# Designing a minibinder for a DUF5872 domain-containing protein

The target is a DUF5872 domain-containing protein from a viral metagenome.

Target sequence: MATRKQILRTYKSWRRNNPTTHQRTLQLKRCGKKCFLGSKKSFPICNAGSCKRSKGGIMSAYIRAREMTRRARDRTIEKHRAPYYYVIAKKAKTLLKRLFSSSRKTRKSRT

Starting binder: LSDEELLEYFIAFVENMHGEKGEELAKKIENRETGKKILAEYMENPENREDFLDFLSIFVPGVQ

In silico complex, binder last:
């Protein structure tokens, strides 16, 4: 089970290392669409300068997509956009479940 | 899931859901009595409850 400290450390690292618009453009060319959960360069999930998806980036995408889904349902933004954001949130959640489950279980008990 | 474990996840949820403002709120919630009250109030709204339980389900098997 992931601890609060592990979850917070992951997200705080992302806030420092999320890619700029230019870095996202380079990631799309070099890494492809695997670094983005949304259309084009939206909802980035890889750290700047990397093609490896990060737990912090995926968490950020999950949180943002849930927020946008709710804003669409509450009519703060156009309601028809809710399915788009909901799908992004579901994709992110699936990835997070895999990553945190694997991370939780990879520590060896020794000594 | 203990009350303390639940509160720990709620603090993490708040910090992640509200960005910079969430960090300030999370510090207030670390007070155990205050945090339990805020969690209870948050969970009274069905949409808030759904969001938090969805977040929990990432880390805690069997949560719906």
């Amino acid at each position: 089970m992931a601890t609060r400290k592990q979850i917070l450390r992951t997200y705080k690292s992302w806030r420092r290392n999320n890619p700029t618009t230019h870095q996202r453009t380079l990631q799309l060319k070099r890494c492809g669409k695997k670094c983005f959960l949304g259309s084009k360069k939206s909802f980035p999930i890889c750290n700047a300068g990397s093609c490896k998806r990060s737990k912090g980036g995926i968490m950020s995408a999950y949180i943002r997509a849930r927020e946008m889904t709710r804003r669409a349902r509450d009519r703060t933004i156009e309601k028809h956009r809710a399915p788009y954001y909901y799908v992004i949130a579901k994709k992110a959640k699936t990835l997070l479940k895999r990553l945190f489950s694997s991370s939780r279980k990879t520590r060896k008990s020794r000594t | 899931l203990s009350d303390e474990e639940l509160l720990e996840y709620f603090i993490a949820f708040v910090e992640n859901m509200h960005g910079e403002k969430g960090e300030e709120l999370a510090k207030k919630i670390e007070n155990r009595e205050t945090g339990k009250k805020i969690l209870a109030e948050y969970m009274e709204n069905p949409e808030n409850r759904e969001d938090f339980l969805d977040f929990l389900s990432i880390f805690v098997p069997g949560v719906q």

All structures and binding effects described here are computed predictions, not measurements.

## N16M

What happens when methionine replaces Asn16 in the binder's first helix?

Result: Predicted affinity is higher, and this variant becomes the running best. Asn16 rests against the target's Tyr11 and Ile63, while Met16 also reaches Ile7, Leu8 and Met59. This largely hydrophobic patch probably suits a flexible, nonpolar side chain better than a polar amide.

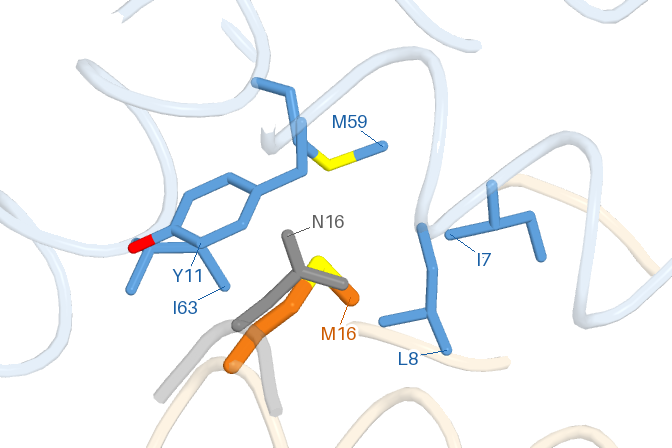
N16M beside target Ile7, Leu8, Tyr11, Met59 and Ile63, with the old side chain gray, the new one orange and target residues blue. Here and below, any dashes link polar atoms that lie close in one sampled model; the text counts only contacts that most of the models share.

## F59W

How does the larger ring of tryptophan fare at binder position 59, in helix 4?

Result: Predicted affinity is about the same, so Phe59 stays. Both rings lie against the target's Ala2, Ile7, Met59 and Phe100. The extra bulk apparently fits but finds no new partner.

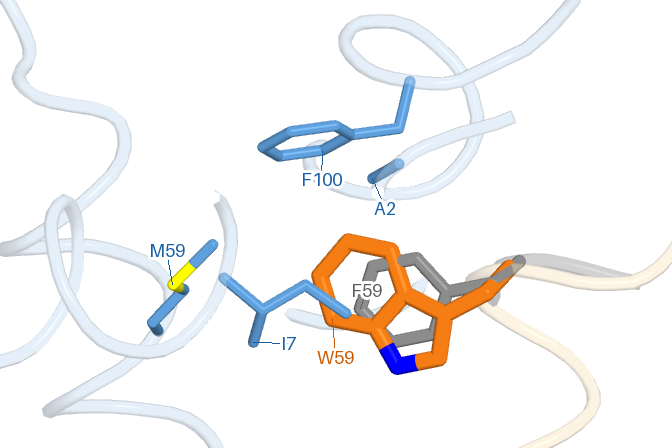
F59W with target Ala2, Ile7, Met59 and Phe100.

## E15I and M16D

What if the binder takes isoleucine at position 15 and aspartate at 16?

Result: The pair is predicted to diminish binding and is dropped. Ile15 keeps the target's Leu8 and adds Tyr11, but gives up the salt bridge from Glu15 to target Lys12. Of methionine's partners, Asp16 retains only Ile63. A short, charged group on a hydrophobic patch is a likely cost, though the substitutions are not tested separately.

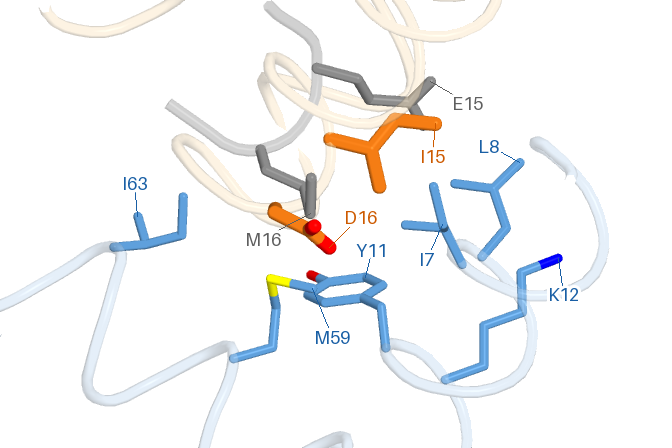
E15I and M16D with target Ile7, Leu8, Tyr11, Lys12, Met59 and Ile63.

## E15Y

Does an aromatic ring at binder position 15 change anything?

Result: The variant comes out roughly level in the prediction and is not kept. Tyr15 lies against the target's Leu8, Tyr11 and Lys12, but cannot form glutamate's salt bridge. Elsewhere, binder Glu50 loses its bridges to target Arg66 and Arg73. Added packing may offset the lost charge pairs.

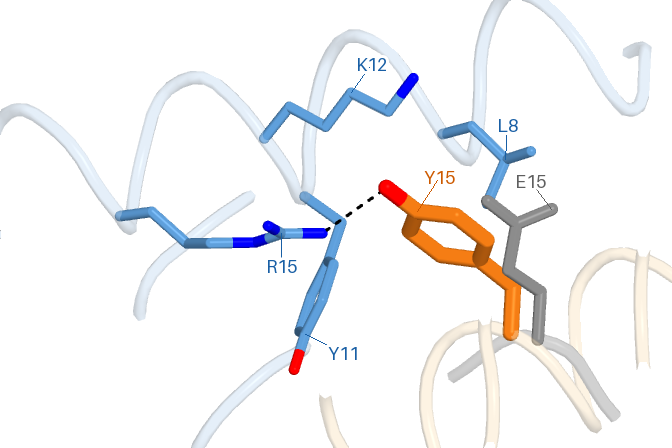
E15Y with target Leu8, Tyr11, Lys12 and Arg15.

## E50I

What follows from exchanging Glu50, in binder helix 4, for isoleucine?

Result: Predicted affinity is far lower, and Glu50 stays. The glutamate pairs with the target's Arg66 and Arg73, whereas the isoleucine variant cannot be placed reliably on the target. Since those bridges also vanish with E15Y at no evident cost, the acid's broader attraction to this positive surface may matter more than any particular pairing.

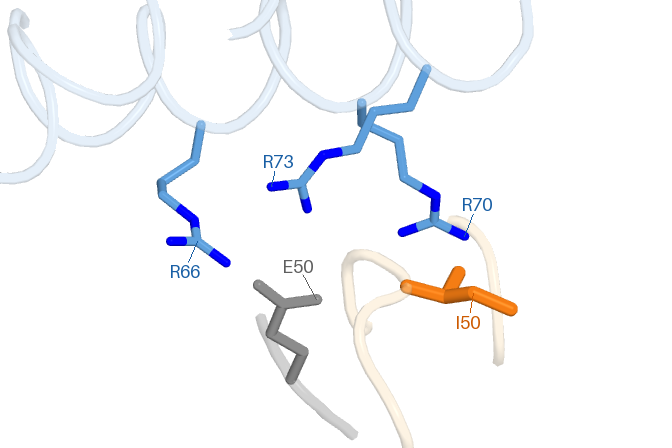
E50I laid onto the earlier design's pose, with target Arg66, Arg70 and Arg73.

## E47Y

One turn earlier on that helix, how does tyrosine compare with Glu47?

Result: The substitution is predicted to be harmless but no help, and is left behind. Glu47 touches target Arg70 and forms a salt bridge with it, while Tyr47 lies against Arg70 and Arg73. Aromatic rings associate well with arginine, which may compensate for the missing charge.

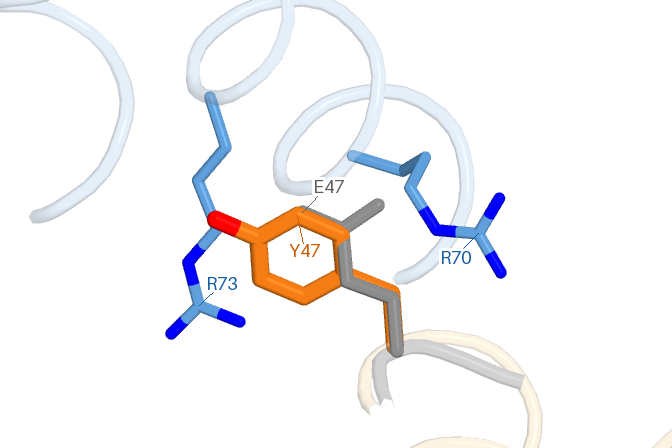
E47Y with target Arg70 and Arg73.

## L6K

What does lysine do in place of Leu6 in binder helix 1?

Result: Predicted binding is essentially unchanged, so Leu6 remains. Neither side chain makes lasting contact with the target, which probably explains the indifference.

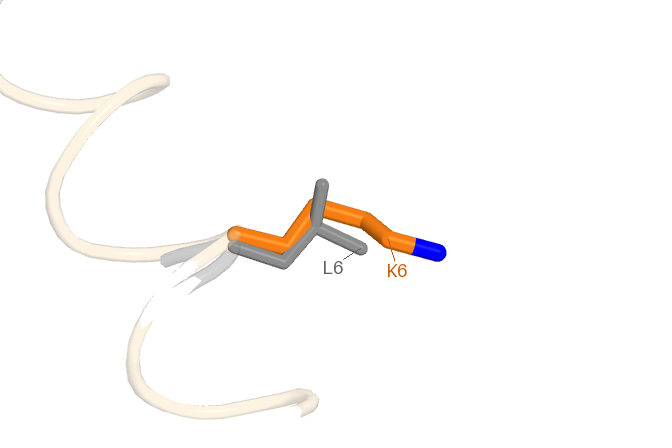
L6K, with no target residue close enough to be drawn.

## D54V

What happens when valine replaces Asp54 in binder helix 4?

Result: This variant falls far behind in the prediction and is discarded. Asp54 hydrogen-bonds to the target's Tyr62 and forms salt bridges with Arg66 and Lys93. Val54 still touches Tyr62 and Lys93 but can make none of those bonds, and the binder shifts on the target. The aspartate appears to help fix the pose.

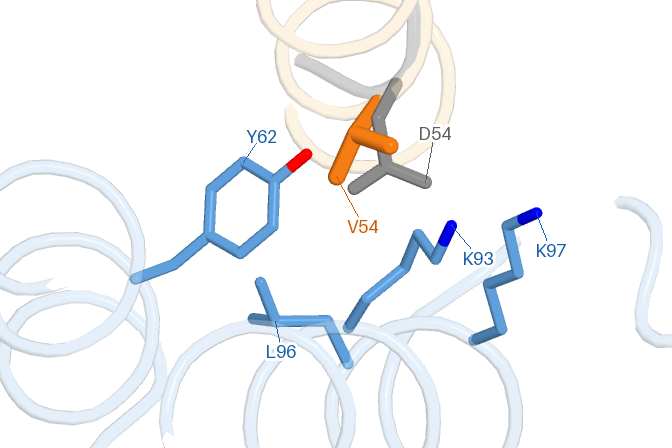
D54V with target Tyr62, Lys93, Leu96 and Lys97, the old binder laid onto the new pose.

## M16I and M17K

How do isoleucine at 16 and lysine at 17 compare with the binder's methionines?

Result: Together they are predicted to boost binding, giving a new running best. Ile16 keeps the target's Leu8, Tyr11 and Ile63 but loses Ile7 and Met59, and Lys17 only grazes Ile63, which Met17 rests against. Elsewhere, binder Glu23 gains a salt bridge to target Lys12, and binder Val60 meets target Met1. The thinner contacts at the substituted positions do not explain the gain, and neither substitution can be credited alone.

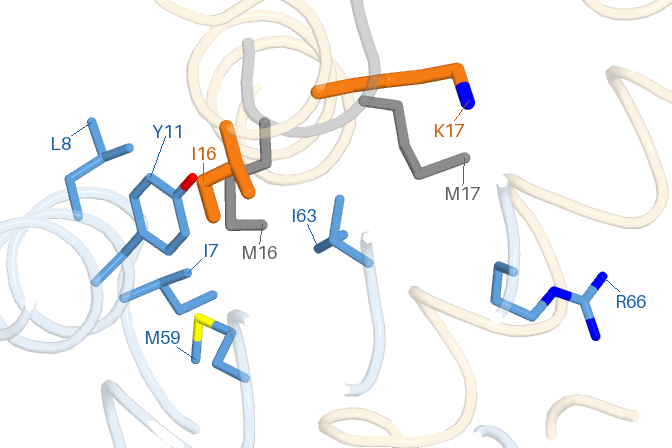
M16I and M17K with target Ile7, Leu8, Tyr11, Met59, Ile63 and Arg66.

## E8D and K21V

What comes of shortening Glu8 in binder helix 1 while placing valine at position 21 in helix 2?

Result: Predicted affinity is lower, and neither substitution is kept. Asp8 still touches target Arg4 but lacks glutamate's salt bridge to it. Position 21 has no consistent target contact before or after. The lost bridge may contribute, but so may valine, which favors helices less than lysine does.

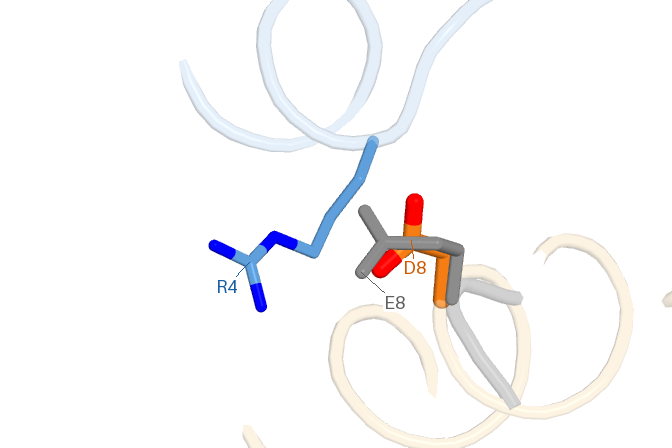
E8D with target Arg4.

## F59Y

Does adding a hydroxyl to the binder's Phe59 matter?

Result: It is predicted to be very harmful, so phenylalanine stays. In the running best, Phe59 contacts the target's Ile7 and Phe100, and Tyr59 adds Ala2 and Met59. These contacts alone do not account for the drop. Because the larger tryptophan is tolerated in an earlier design, a hydroxyl poorly satisfied in nonpolar surroundings is a likelier cause than size.

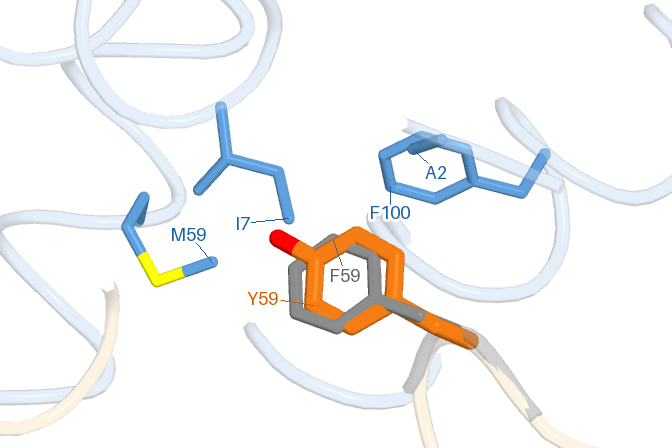
F59Y with target Ala2, Ile7, Met59 and Phe100.

## E15K and K17F

What if binder position 15 reverses its charge while position 17 becomes phenylalanine?

Result: The pair comes out ahead in the prediction and becomes the running best. Phe17 settles against target Ile63, which Lys17 hardly reaches. Lys15 keeps target Leu8 but loses the bridge to Lys12 and sits near the like-charged Arg4. Binder Glu50 also regains its bridge to target Arg66. Better hydrophobic packing may outweigh the repulsion, though neither substitution is isolated.

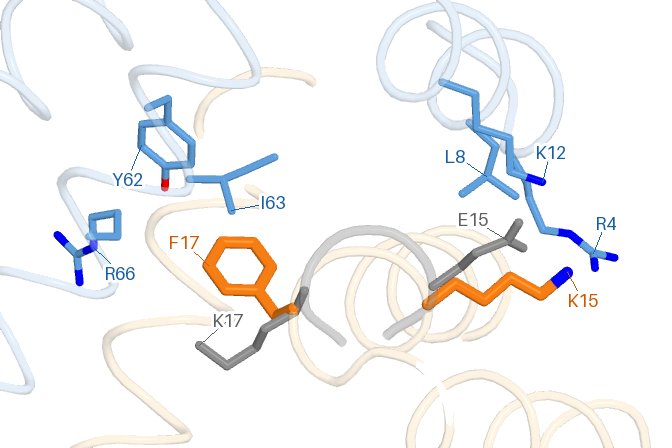
E15K and K17F with target Arg4, Leu8, Lys12, Tyr62, Ile63 and Arg66.

## E30M

How does methionine fare in place of Glu30 in binder helix 2?

Result: Predicted affinity hardly moves, and Glu30 stays. Its salt bridge to target Arg4 gives way to a glancing touch from Met30. The bridge seems dispensable, perhaps because binder Glu8 also pairs with Arg4.

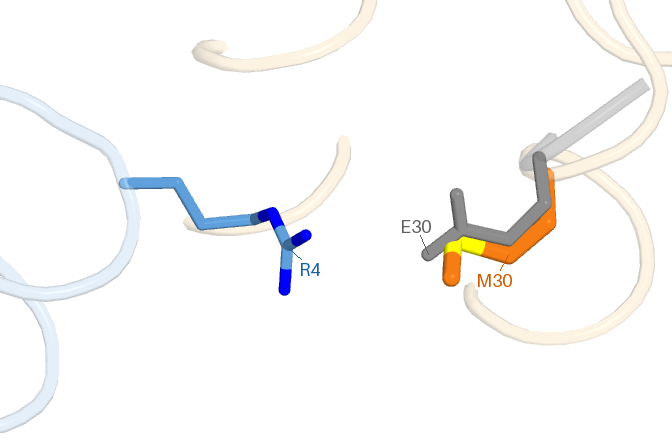
E30M with target Arg4.

## E8D and E24S

What happens when aspartate at binder position 8 comes with serine at 24, in helix 2?

Result: The prediction is about even, so the running best stands. This time Asp8 preserves both the packing and the salt bridge with target Arg4, while position 24 makes no stable target contact with either side chain. Aspartate therefore seems acceptable when it still pairs with the arginine, although the surrounding design also differs from the earlier E8D variant.

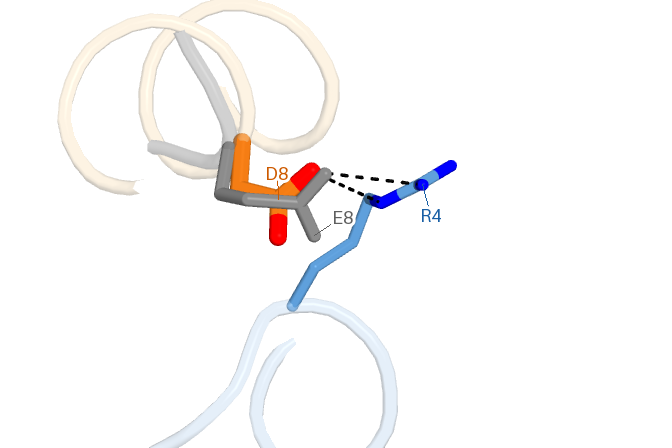
E8D with target Arg4.

## N48K and D54S

How does binder helix 4 respond to lysine at 48 and serine at 54?

Result: The combination is predicted to be harmful and is set aside. Lys48 loses the hydrogen bond from Asn48 to target Arg70. Ser54 hydrogen-bonds to the target's Tyr62 and Lys93, but cannot reproduce aspartate's salt bridges to Arg66 and Lys93. Both substitutions make the helix less negative opposite a positive surface, so either may contribute.

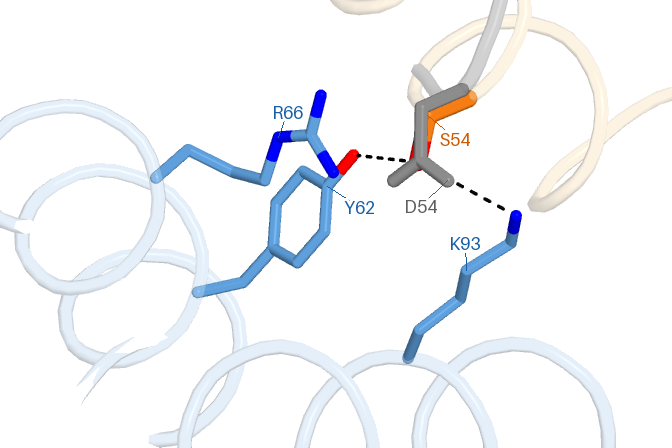
D54S with target Tyr62, Arg66 and Lys93.

## E30D and I58F

What about shortening the binder's Glu30 while enlarging Ile58 in helix 4?

Result: Predicted affinity is much lower, and both substitutions are dropped. Asp30 loses the bridge to target Arg4. Phe58 keeps isoleucine's target partners, Tyr62, Lys93 and Leu96, and adds Lys97, while binder Asp54 stops packing against target Arg66. Since E30M gives up the Arg4 bridge with little effect, crowding by the ring is the stronger suspect, though it is not tested alone.

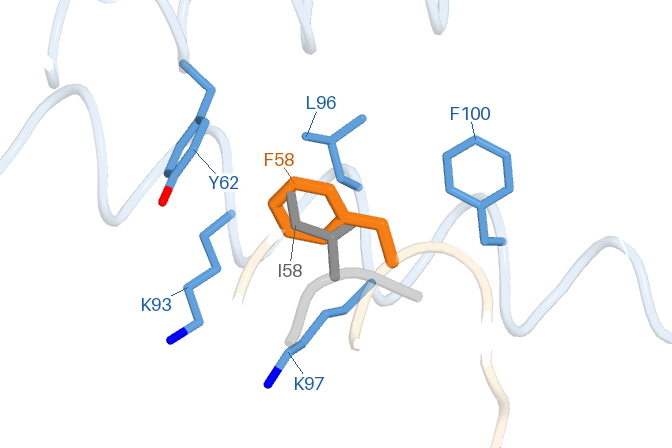
I58F with target Tyr62, Lys93, Leu96, Lys97 and Phe100.

## K15E and D51E

What if binder position 15 returns to glutamate while Asp51 in helix 4 is lengthened?

Result: The variant comes out behind in the prediction and is not adopted. Glu15 restores the salt bridge to target Lys12 and keeps Leu8. Asp51 bridges the target's Arg66 and Arg70, whereas Glu51 pairs only with Arg70. The shorter acid may fit better between these arginines, but the reversal at 15 could also contribute.

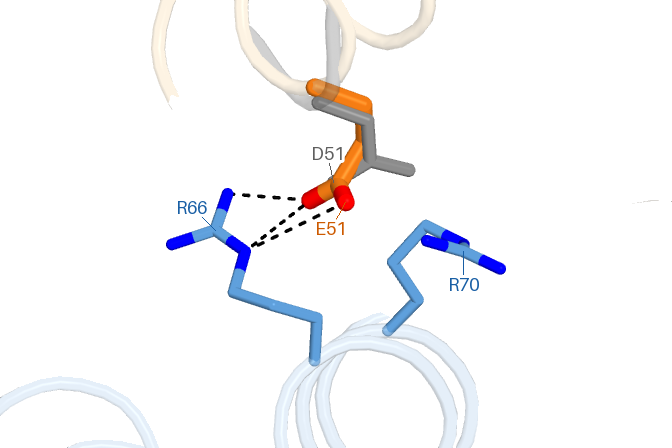
D51E with target Arg66 and Arg70.

## The final design

The best design overall differs from the start by E15K, N16I and M17F. Its predicted affinity is far higher, and its interface is modelled with confidence.

Final binder: LSDEELLEYFIAFVKIFHGEKGEELAKKIENRETGKKILAEYMENPENREDFLDFLSIFVPGVQ

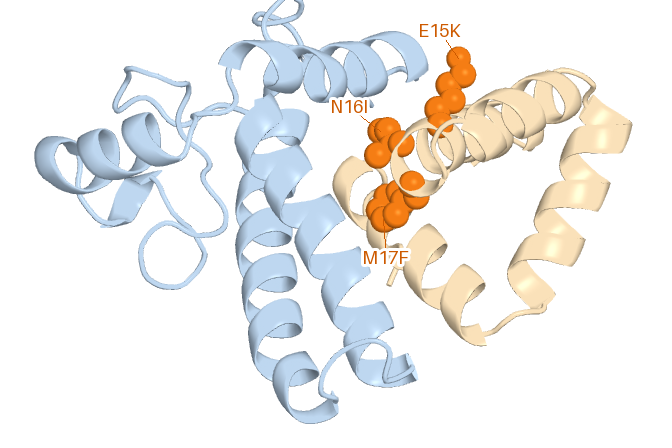
The final complex, with the target pale blue, the binder pale orange and side chains that differ from the start as orange spheres.

## What this target wants

The predictions favor nonpolar side chains where binder helix 1 meets the target's Leu8, Tyr11 and Ile63. Methionine beats asparagine at position 16, and the best design pairs Ile16 with Phe17. Binder Tyr9 and Ala12 cover target Ile7, and an acid at position 8 pairs with target Arg4.

On helix 4, they favor acids facing the target's Arg66, Arg70, Arg73 and Lys93. The evidence is strongest for binder Glu50 and Asp54, and less direct for Asp51. Farther along, they favor the compact Ile58 against target Tyr62 and Leu96, and phenylalanine or tryptophan at 59 against target Ile7 and Phe100.

Binder positions 6, 15, 30 and 47 appear more forgiving. The predictions argue against hydrophobic replacements at 50 or 54 and tyrosine at 59, and more tentatively against aspartate at 16, lysine at 48 or a bulky ring at 58.